Engineer: The target is POP5, a protein subunit of ribonuclease P/MRP, from Hypocreales fungi. Its sequence: MVRIKERYLLVNIVYPPEATSRASSKVPDLVVHRQPTIERLTPQALLKAIRTEAALLFGDYGAGALEGHLTVKYLSLATSTFILRCSRAHYQILWASLTFMDRVPVKDGRPCIFRVVRRSLI

The binder is a nanobody, numbered sequentially along its chain rather than by an antibody scheme. It starts as: QVQLVESGGGLVQPGGSLRLSCVDSRSSPSISIENWYRQAPGKERELVAALIFGLGTIYADSVKGRFTISRDNAKNTVYLQMRDLKPEDTAVYYCNLVIRGRGRSNPWGQGTQVTVSS

A model of the two together, with the target as the first chain:
């Protein structure tokens, strides 16, 4: 039986403050930053977008690196949070791809940042 | 306009070393990826190394432990230090710059030939 070393990434979808708070500039960041994702983002669309970005950044190497072992373990639109599982060998490619993505990957998706909050082995 | 100029290629014996340079004529503003690719005759272009601003480096398995990518910000230059060169490293080496933003201009250099032969 072969064990493959994997990494889990906890990722927040973060929306620009200007889009969320206009009237009250003094609201603490902790209170406002957790907007729900209203777009119909699916795990399949998320994976496709991540693989597309990896190919844009790293060419065929990036496209091939994320073909296997990349899965969405958890996706919550209400909390704008998801968890990805990837191989240990390719987590840097995954992280770079998320960093360069700048919109919810659906038609007319809002501008956002994909912030990796935690990286861990199983 | 961003222009990339590679240099440092040449003929070297197996086990030798070379340092490739890639000069960016402008300062990189923010988040960027600086890549080295290579293309051997009759083969597809392949990633050799990447320097990811703020996140670290990536190396192809075939060069890990032998090649090192680095940057000198004062000179706007990215280096690929190649050690323990092998005949299979023979290729044209290209640098590529990816800049985060909506207008994705991914400039390529013209390439520098590396030849490893006994």
């Amino acid at each position: 039986m072969v064990r493959i070393k994997e990494r889990y990434l906890l990722v927040n979808i973060v929306y620009p403050p200007e889009a969320t708070s206009r009237a009250s500039s003094k609201v603490p960041d902790l209170v406002v930053h957790r907007q729900p994702t209203i777009e119909r983002l699916t795990p399949q669309a998320l994976l496709k977008a991540i693989r597309t970005e990896a190919a844009l950044l790293f060419g065929d190497y990036g496209a091939g690196a994320l073909e296997g072992h990349l899965t969405v373990k958890y996706l919550s639109l209400a909390t704008s949070t998801f968890i990805l599982r990837c191989s240990r060998a390719h987590y840097q490619i995954l992280w770079a791809s998320l960093t360069f993505m700048d919109r919810v990957p659906v038609k007319d998706g809002r501008p956002c940042i994909f912030r990796v909050v935690r990286r861990s082995l199983i | 306009q961003v222009q990339l100029v590679e240099s440092g290629g040449g003929l070297v014996q197996p086990g030798g070393s070379l340092r490739l340079s890639c000069v960016d004529s402008r300062s990189s503003p923010s988040i960027s990826i600086e890549n080295w690719y290579r293309q051997a005759p009759g083969k597809e272009r392949e990633l050799v190394a990447a320097l990811i601003f703020g996140l670290g480096t990536i190396y192809a398995d075939s060069v890990k432990g032998r090649f090192t990518i680095s940057r000198d910000n004062a000179k706007n230059t990215v280096y690929l230090q190649m050690r323990d060169l092998k005949p299979e490293d023979t290729a044209v080496y290209y640098c590529n710059l990816v800049i985060r933003g909506r207008g994705r201009s991914n400039p390529w250099g013209q390439g520098t030939q590396v030849t490893v032969s006994s």

Where does it sit?

Analyst: Every structure and binding outcome here is computed, and none comes from an assay. The site is mostly helical and hydrophobic: one target stretch runs from Glu53 through Leu57 and Phe58 to Tyr61, another from Gln92 through Trp95 and Ala96 to Phe100. All three binder CDRs meet it, along with some framework.

Engineer: Each step makes replacements in the binder and is compared with the best design so far, the reference. What's the binding verdict on I31M, L55I and I58V?

Analyst: Favorable: stronger predicted binding, so this becomes the reference. In CDR2, Ile55 keeps leucine's contacts with target Trp95 and Ala96 and adds Gln92. The smaller Val58 keeps target Tyr61 and Ile93 but releases Phe58 and Gln92. Met31 in CDR1 only grazes target Thr99 and Phe100. Branched Ile55 may fit better, though its effect isn't isolated.

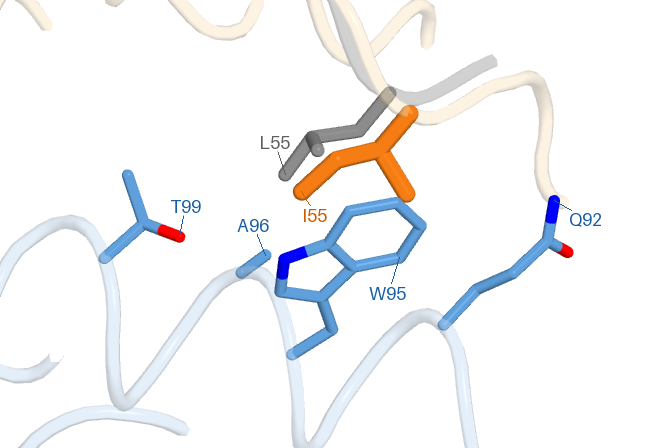
L55I beside target Gln92, Trp95, Ala96 and Thr99, with the old side chain gray, the new one orange and target residues blue. Each close-up shows one of several predicted models, with close polar atoms joined by dashes; the text follows the consensus of the predictions, so the two can differ.

Engineer: Is the variant with I33G, G56A, T57S and R104W worse at binding than the reference?

Analyst: Yes, it is predicted to be far worse, with no reliable placement on the target. Ile33 in CDR1 lies against target Leu57, Phe58 and Phe100, and glycine would leave that hydrophobic patch uncovered. That is the likeliest cause, since the other positions make little contact in the reference.

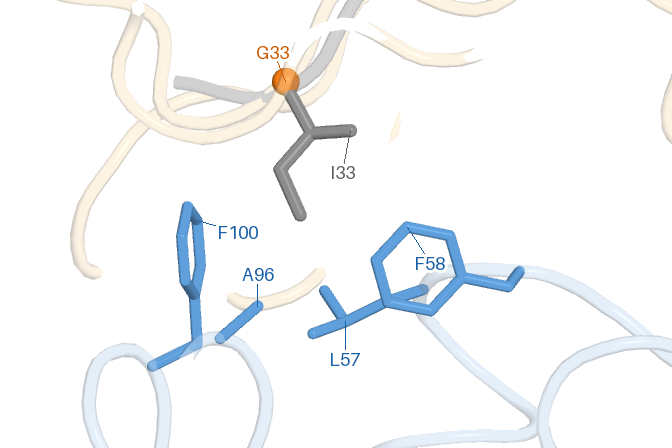
I33G laid onto the earlier design's pose, with target Leu57, Phe58, Ala96 and Phe100.

Engineer: Say what G54D, Y59V and G101A do to the interaction.

Analyst: Nothing notable; the modelled interaction holds, and the reference stays. Binder positions 54 and 101 lose faint contacts with target Trp95 and Asp102, while Val59 brushes target Tyr61 as tyrosine does. Binder Ile52 and Phe53 gain contacts without evident benefit.

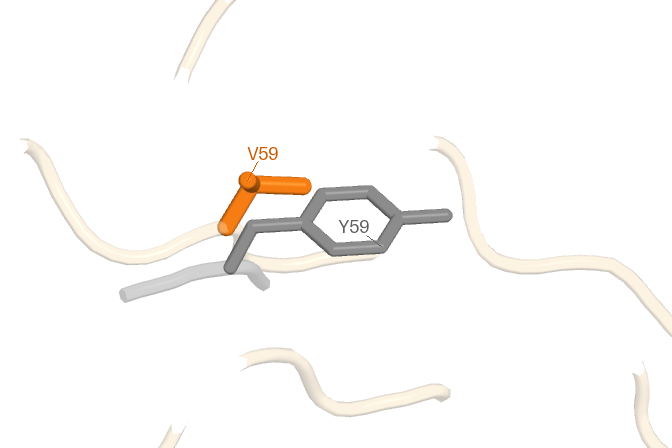
Y59V, with no target residue near enough to draw.

Engineer: How does binding shift, if at all, with I33P, N35L, Y59F and I99N?

Analyst: It shifts sharply downward in the prediction, and the pose becomes uncertain. Leucine cannot make binder Asn35's hydrogen bond to the backbone of target Leu57, and proline may distort the strand while removing Ile33's contacts. Either could be responsible.

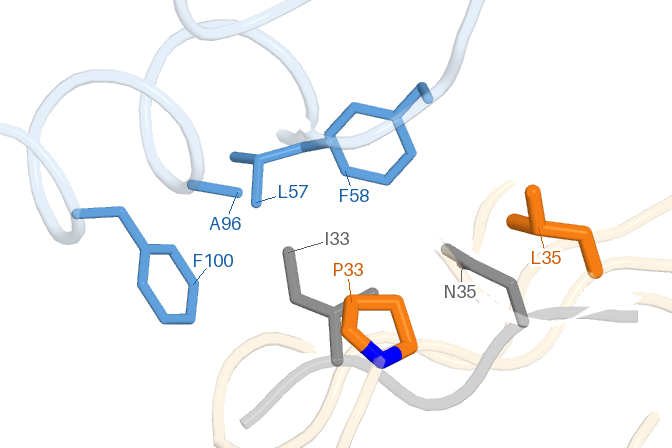
I33P and N35L near target Leu57, Phe58, Ala96 and Phe100.

Engineer: Does binding get worse or better with I55L and G103R?

Analyst: Worse, going by the prediction. Leu55 still meets target Trp95 and Ala96, but trades packing against Gln92 for a backbone hydrogen bond to it. Arg103 in CDR3 finds no steady partner. Isoleucine again looks preferable at 55, although the arginine may contribute.

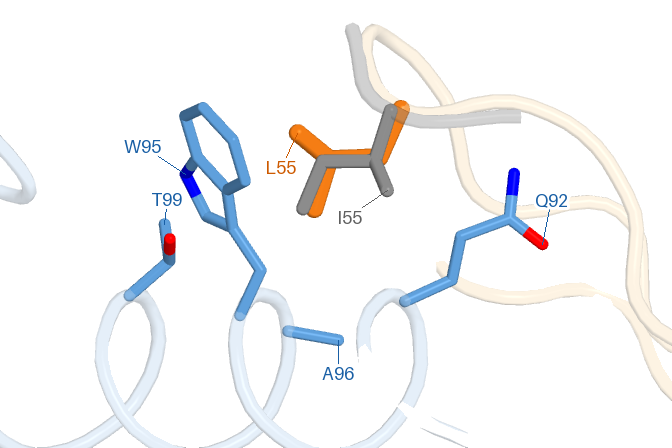
I55L with target Gln92, Trp95, Ala96 and Thr99.

Engineer: Quick sanity check on I33R, I55F, T57I and R104S: gain, loss, or wash?

Analyst: A large predicted loss, with no dependable pose. Arg33 would bring charge to the patch of target Leu57, Phe58 and Phe100, and Phe55 might crowd target Trp95.

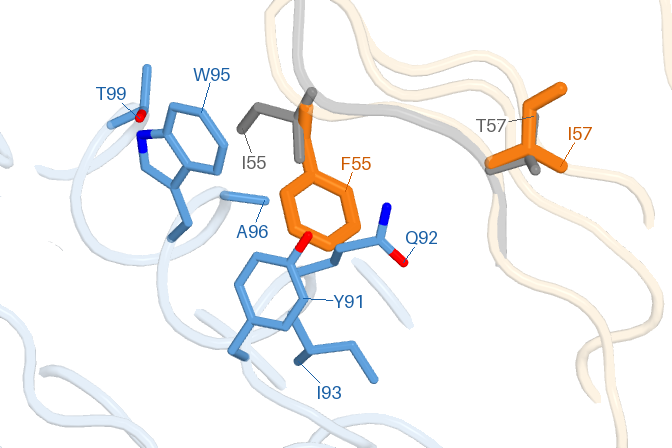
I55F and T57I laid onto the earlier design's pose, near target Gln92, Ile93, Trp95 and Ala96.

Engineer: What's the verdict on V58W, V98F, R100Q and R104L?

Analyst: Unfavorable: much weaker predicted binding, and no trustworthy pose. Large rings replace Val58, beside target Tyr61 and Ile93, and Val98, beside target Leu57 and Phe100. Binder Arg100, which hydrogen-bonds to target Thr99's backbone, goes too. Crowding is plausible, but the causes can't be separated.

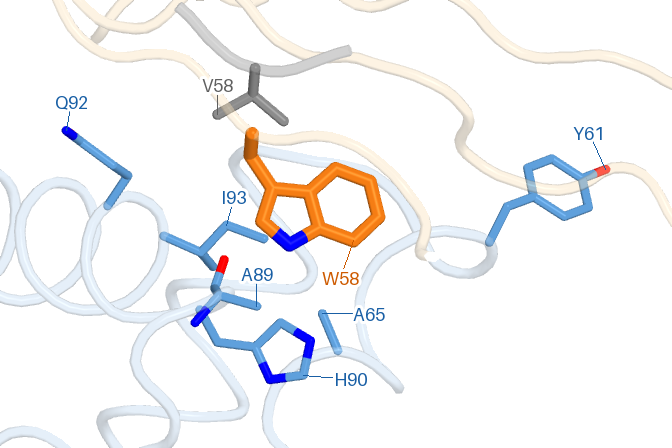
V58W near target Tyr61, His90, Gln92 and Ile93.

Engineer: Is the I52L and R104Y variant worse than the reference?

Analyst: Yes, it is computed to be worse. Tyr104 in CDR3 hydrogen-bonds to target Glu53 and rests against Leu56 and Leu57, where the reference's arginine has no lasting contact. Leu52 in CDR2 keeps target Phe58 but swaps Ala96 for Gln92. That change in fit may outweigh the tyrosine's contacts.

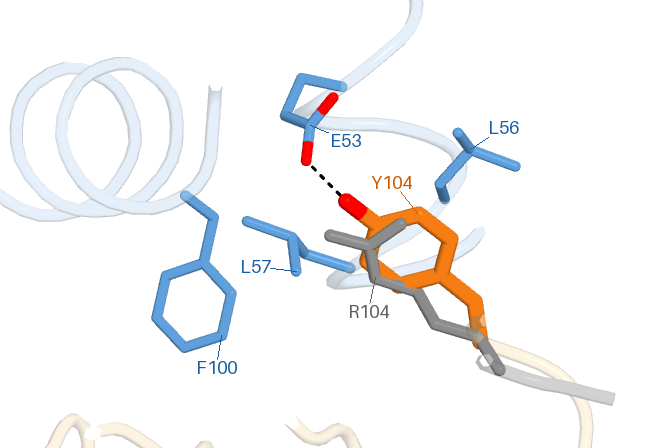
R104Y with target Glu53, Leu56, Leu57 and Phe100.

Engineer: What do I33K, A50M, T57S and R104F do to the interaction?

Analyst: They loosen it greatly in the model, leaving the placement unresolved. Lys33 would put charge against hydrophobic target residues, and Met50 may not fit where the small alanine meets target Phe58.

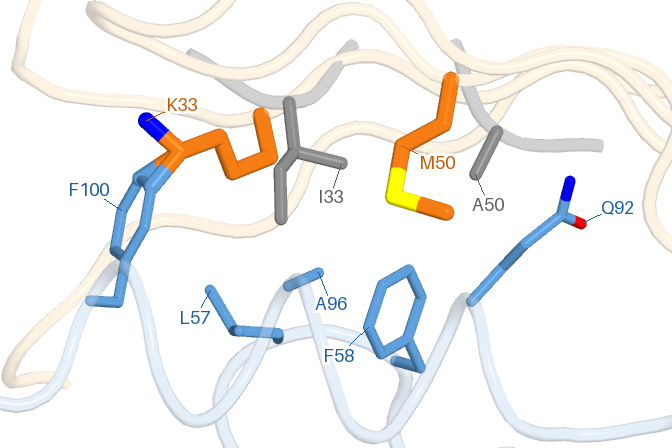
I33K and A50M near target Leu57, Phe58, Ala96 and Phe100.

Engineer: How does binding shift with S30G, G103P, R104Y and S105N?

Analyst: Predicted binding shifts upward, giving a new reference. Tyr104 again hydrogen-bonds to target Glu53, and its ring covers Leu56, Leu57 and now Phe100. Tyrosine suits a spot where an acid borders hydrophobic residues. The other replacements make no steady contact, though Pro103 may stiffen the loop. This also suggests I52L is behind the earlier loss.

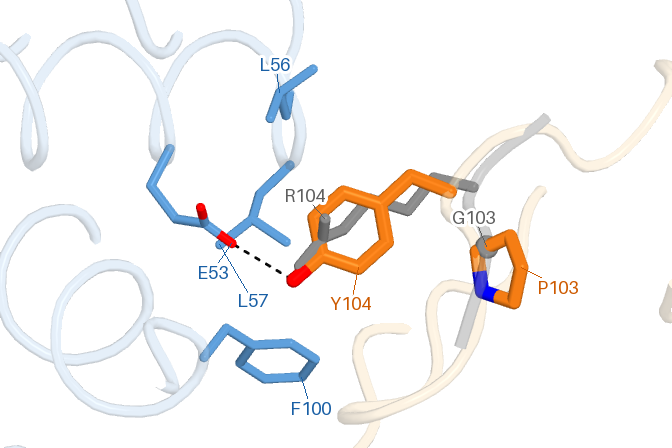
R104Y and G103P with target Glu53, Leu56, Leu57 and Phe100.

Engineer: Worse or better with V58I, P103R, Y104R and N106S?

Analyst: Worse, the prediction says. Arg104 loses all the tyrosine's contacts, and Arg103 only brushes target Glu53. Binder Met31 and Val98 also let go of target Thr99 and Phe100, respectively. Ile58 adds target Phe58 and Gln92, apparently without compensating.

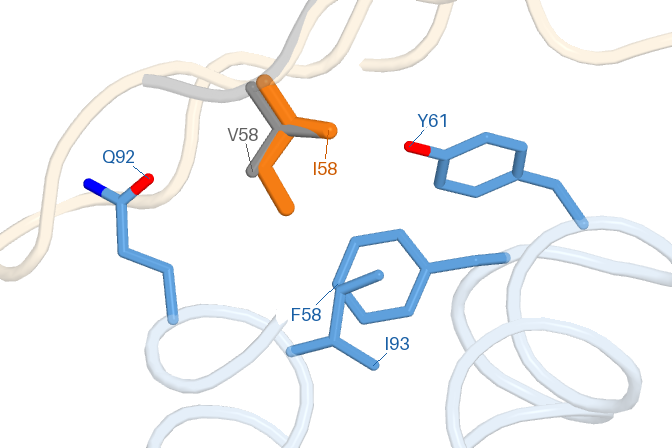
V58I with target Phe58, Tyr61, Gln92 and Ile93.

Engineer: I33V, A50R, I55Y and Y104F: gain, loss, or wash?

Analyst: A heavy predicted loss, without a credible pose. Val33 is a mild change, but Arg50 brings bulk and charge beside target Phe58, Tyr55 enlarges a contact with target Trp95, and Phe104 lacks the hydroxyl for target Glu53. Valine alone can't be blamed.

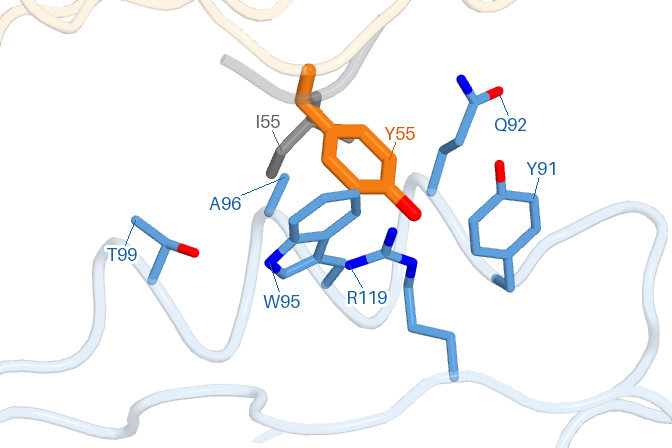
I55Y laid onto the earlier design's pose, near target Tyr91, Gln92, Trp95 and Ala96.

Engineer: What's the verdict on S32Y and E34N?

Analyst: Favorable: stronger computed binding, and both CDR1 replacements join the reference. Tyr32 only skims target Phe100, as serine does, and position 34 has no steady contact either way. The contacts don't explain this gain.

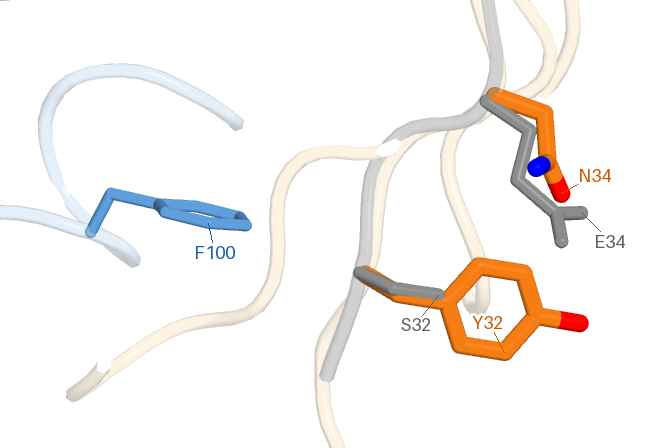
S32Y and E34N with target Phe100.

Engineer: Is the I99F and R100V variant worse than the reference?

Analyst: Yes, far worse in the prediction. Val100 still meets target Phe100 but cannot make arginine's hydrogen bonds to the backbone of target Thr99 and Met101. Binder Phe99 hardly reaches the target, and binder Val98 loses target Phe100. Lost bonds or a disturbed CDR3 could account for it.

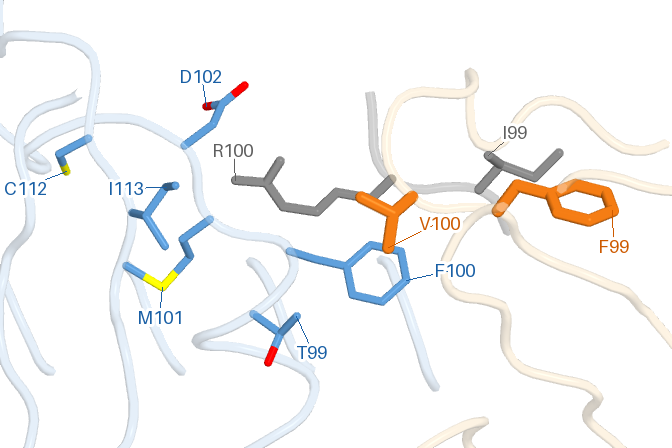
R100V and I99F near target Thr99, Phe100, Met101 and Asp102.

Engineer: Say what M31I, Y32W and V98W do to the interaction.

Analyst: Nothing notable is predicted, so the reference stays. Ile31 keeps methionine's contacts with target Thr99 and Phe100, and Trp32 remains peripheral. Trp98 keeps target Phe100 and adds packing and a backbone hydrogen bond at target Leu57. There seems to be room for a ring, with no net reward.

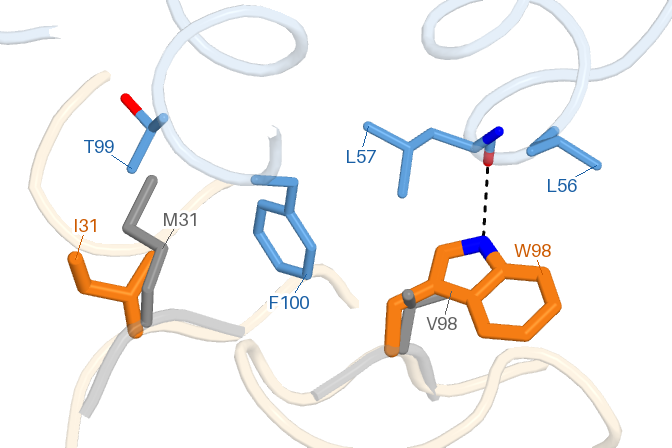
V98W and M31I with target Leu56, Leu57, Thr99 and Phe100.

Engineer: How does binding shift with M31D, I52L and G54M?

Analyst: Downward, as modelled. Asp31 loses target Thr99 and sets a charge beside Phe100, while Met54 just brushes target Trp95. Leu52 keeps target Phe58 and Ala96 and adds Gln92. It accompanies a loss again, but lost contact can't explain that here, and the aspartate is also suspect.

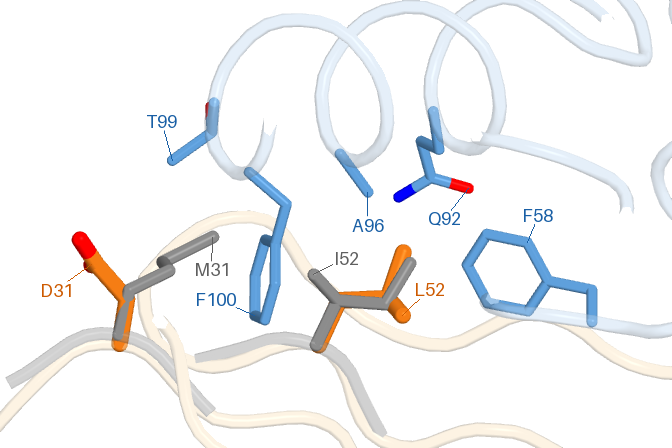
I52L and M31D with target Phe58, Gln92, Ala96, Thr99 and Phe100.

Engineer: Worse or better with Y32A, G54L, G56F and V58F?

Analyst: Much worse, by prediction. Binder Phe56 reaches target Trp95, and binder Phe58 keeps target Tyr61 and Ile93. However, Ile55 loses target Gln92 and Trp95, and Met31 loses target Phe100. The added bulk probably rearranges CDR2, whose Phe53 now meets the target, and removing Tyr32 may also cost something.

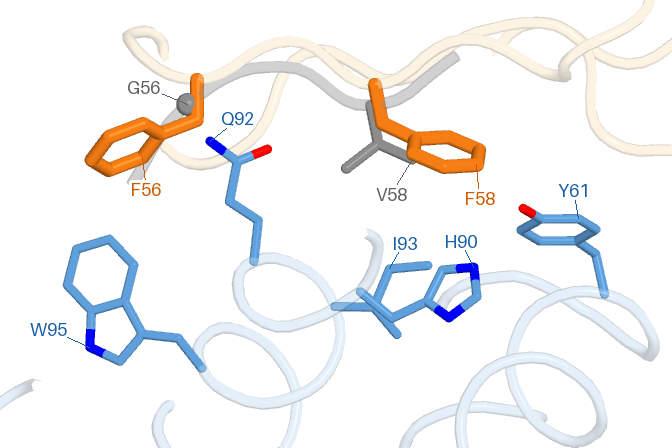
V58F and G56F near target Tyr61, Gln92, Ile93 and Trp95.

Engineer: I33Y, N35T and G56S: gain, loss, or wash?

Analyst: A large computed loss, with no convincing pose. Tyr33 may be too big for the space among target Leu57, Phe58 and Phe100, and Thr35 may be too short to reach target Leu57's backbone.

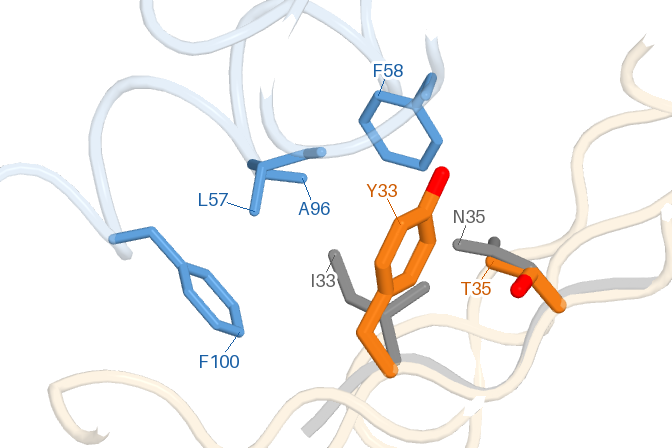
I33Y and N35T laid onto the earlier design's pose, with target Leu57, Phe58, Ala96 and Phe100.

Engineer: What's the verdict on S28I, R100L, R102Q and N106S?

Analyst: Favorable: stronger predicted binding, and a new reference. Leu100 lies against target Phe100 without arginine's hydrogen bonds, and binder Tyr104 adds packing against target Glu53. The other replacements have no steady contacts. Those bonds therefore appear dispensable, so the earlier loss may reflect valine's shape or I99F.

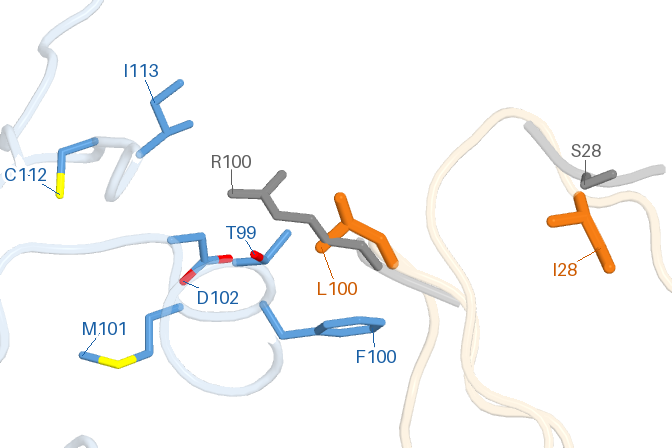
R100L and S28I near target Thr99, Phe100, Met101 and Asp102.

Engineer: Which design is best overall?

Analyst: That one, with a confidently modelled interface and far better predicted binding than the start. Its sequence: QVQLVESGGGLVQPGGSLRLSCVDSRSIPGMYINNWYRQAPGKERELVAALIFGIGTVYADSVKGRFTISRDNAKNTVYLQMRDLKPEDTAVYYCNLVILGQPYNSPWGQGTQVTVSS

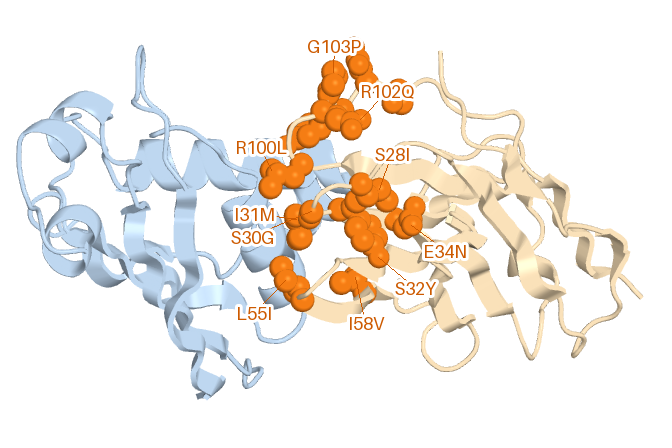
The final complex, with the target pale blue, the binder pale orange and side chains that differ from the start as orange spheres.

Engineer: What does this target want from a binder?

Analyst: The predictions favor closely fitted hydrophobic cover over target Leu57, Phe58 and Phe100. Binder Ile33 is central: every variant replacing it loses its pose, though it never changes alone. Around it, they favor Asn35 and framework Tyr37 for hydrogen bonds to the target backbone, a small Ala50, and compact, branched Ile52, Ile55 and Val58 facing target Phe58, Tyr61 and the Gln92 to Ala96 stretch.

Target Phe100 is well served by nonpolar side chains at binder positions 31, 98 and 100, such as methionine, valine and leucine. Tyr104 offers a hydroxyl to target Glu53 and a ring to the neighboring leucines. Since replacements come in groups, individual preferences remain inferences, but the predictions argue against charge at binder positions 31, 33 and 50, removing Asn35, and crowding CDR2 with large rings.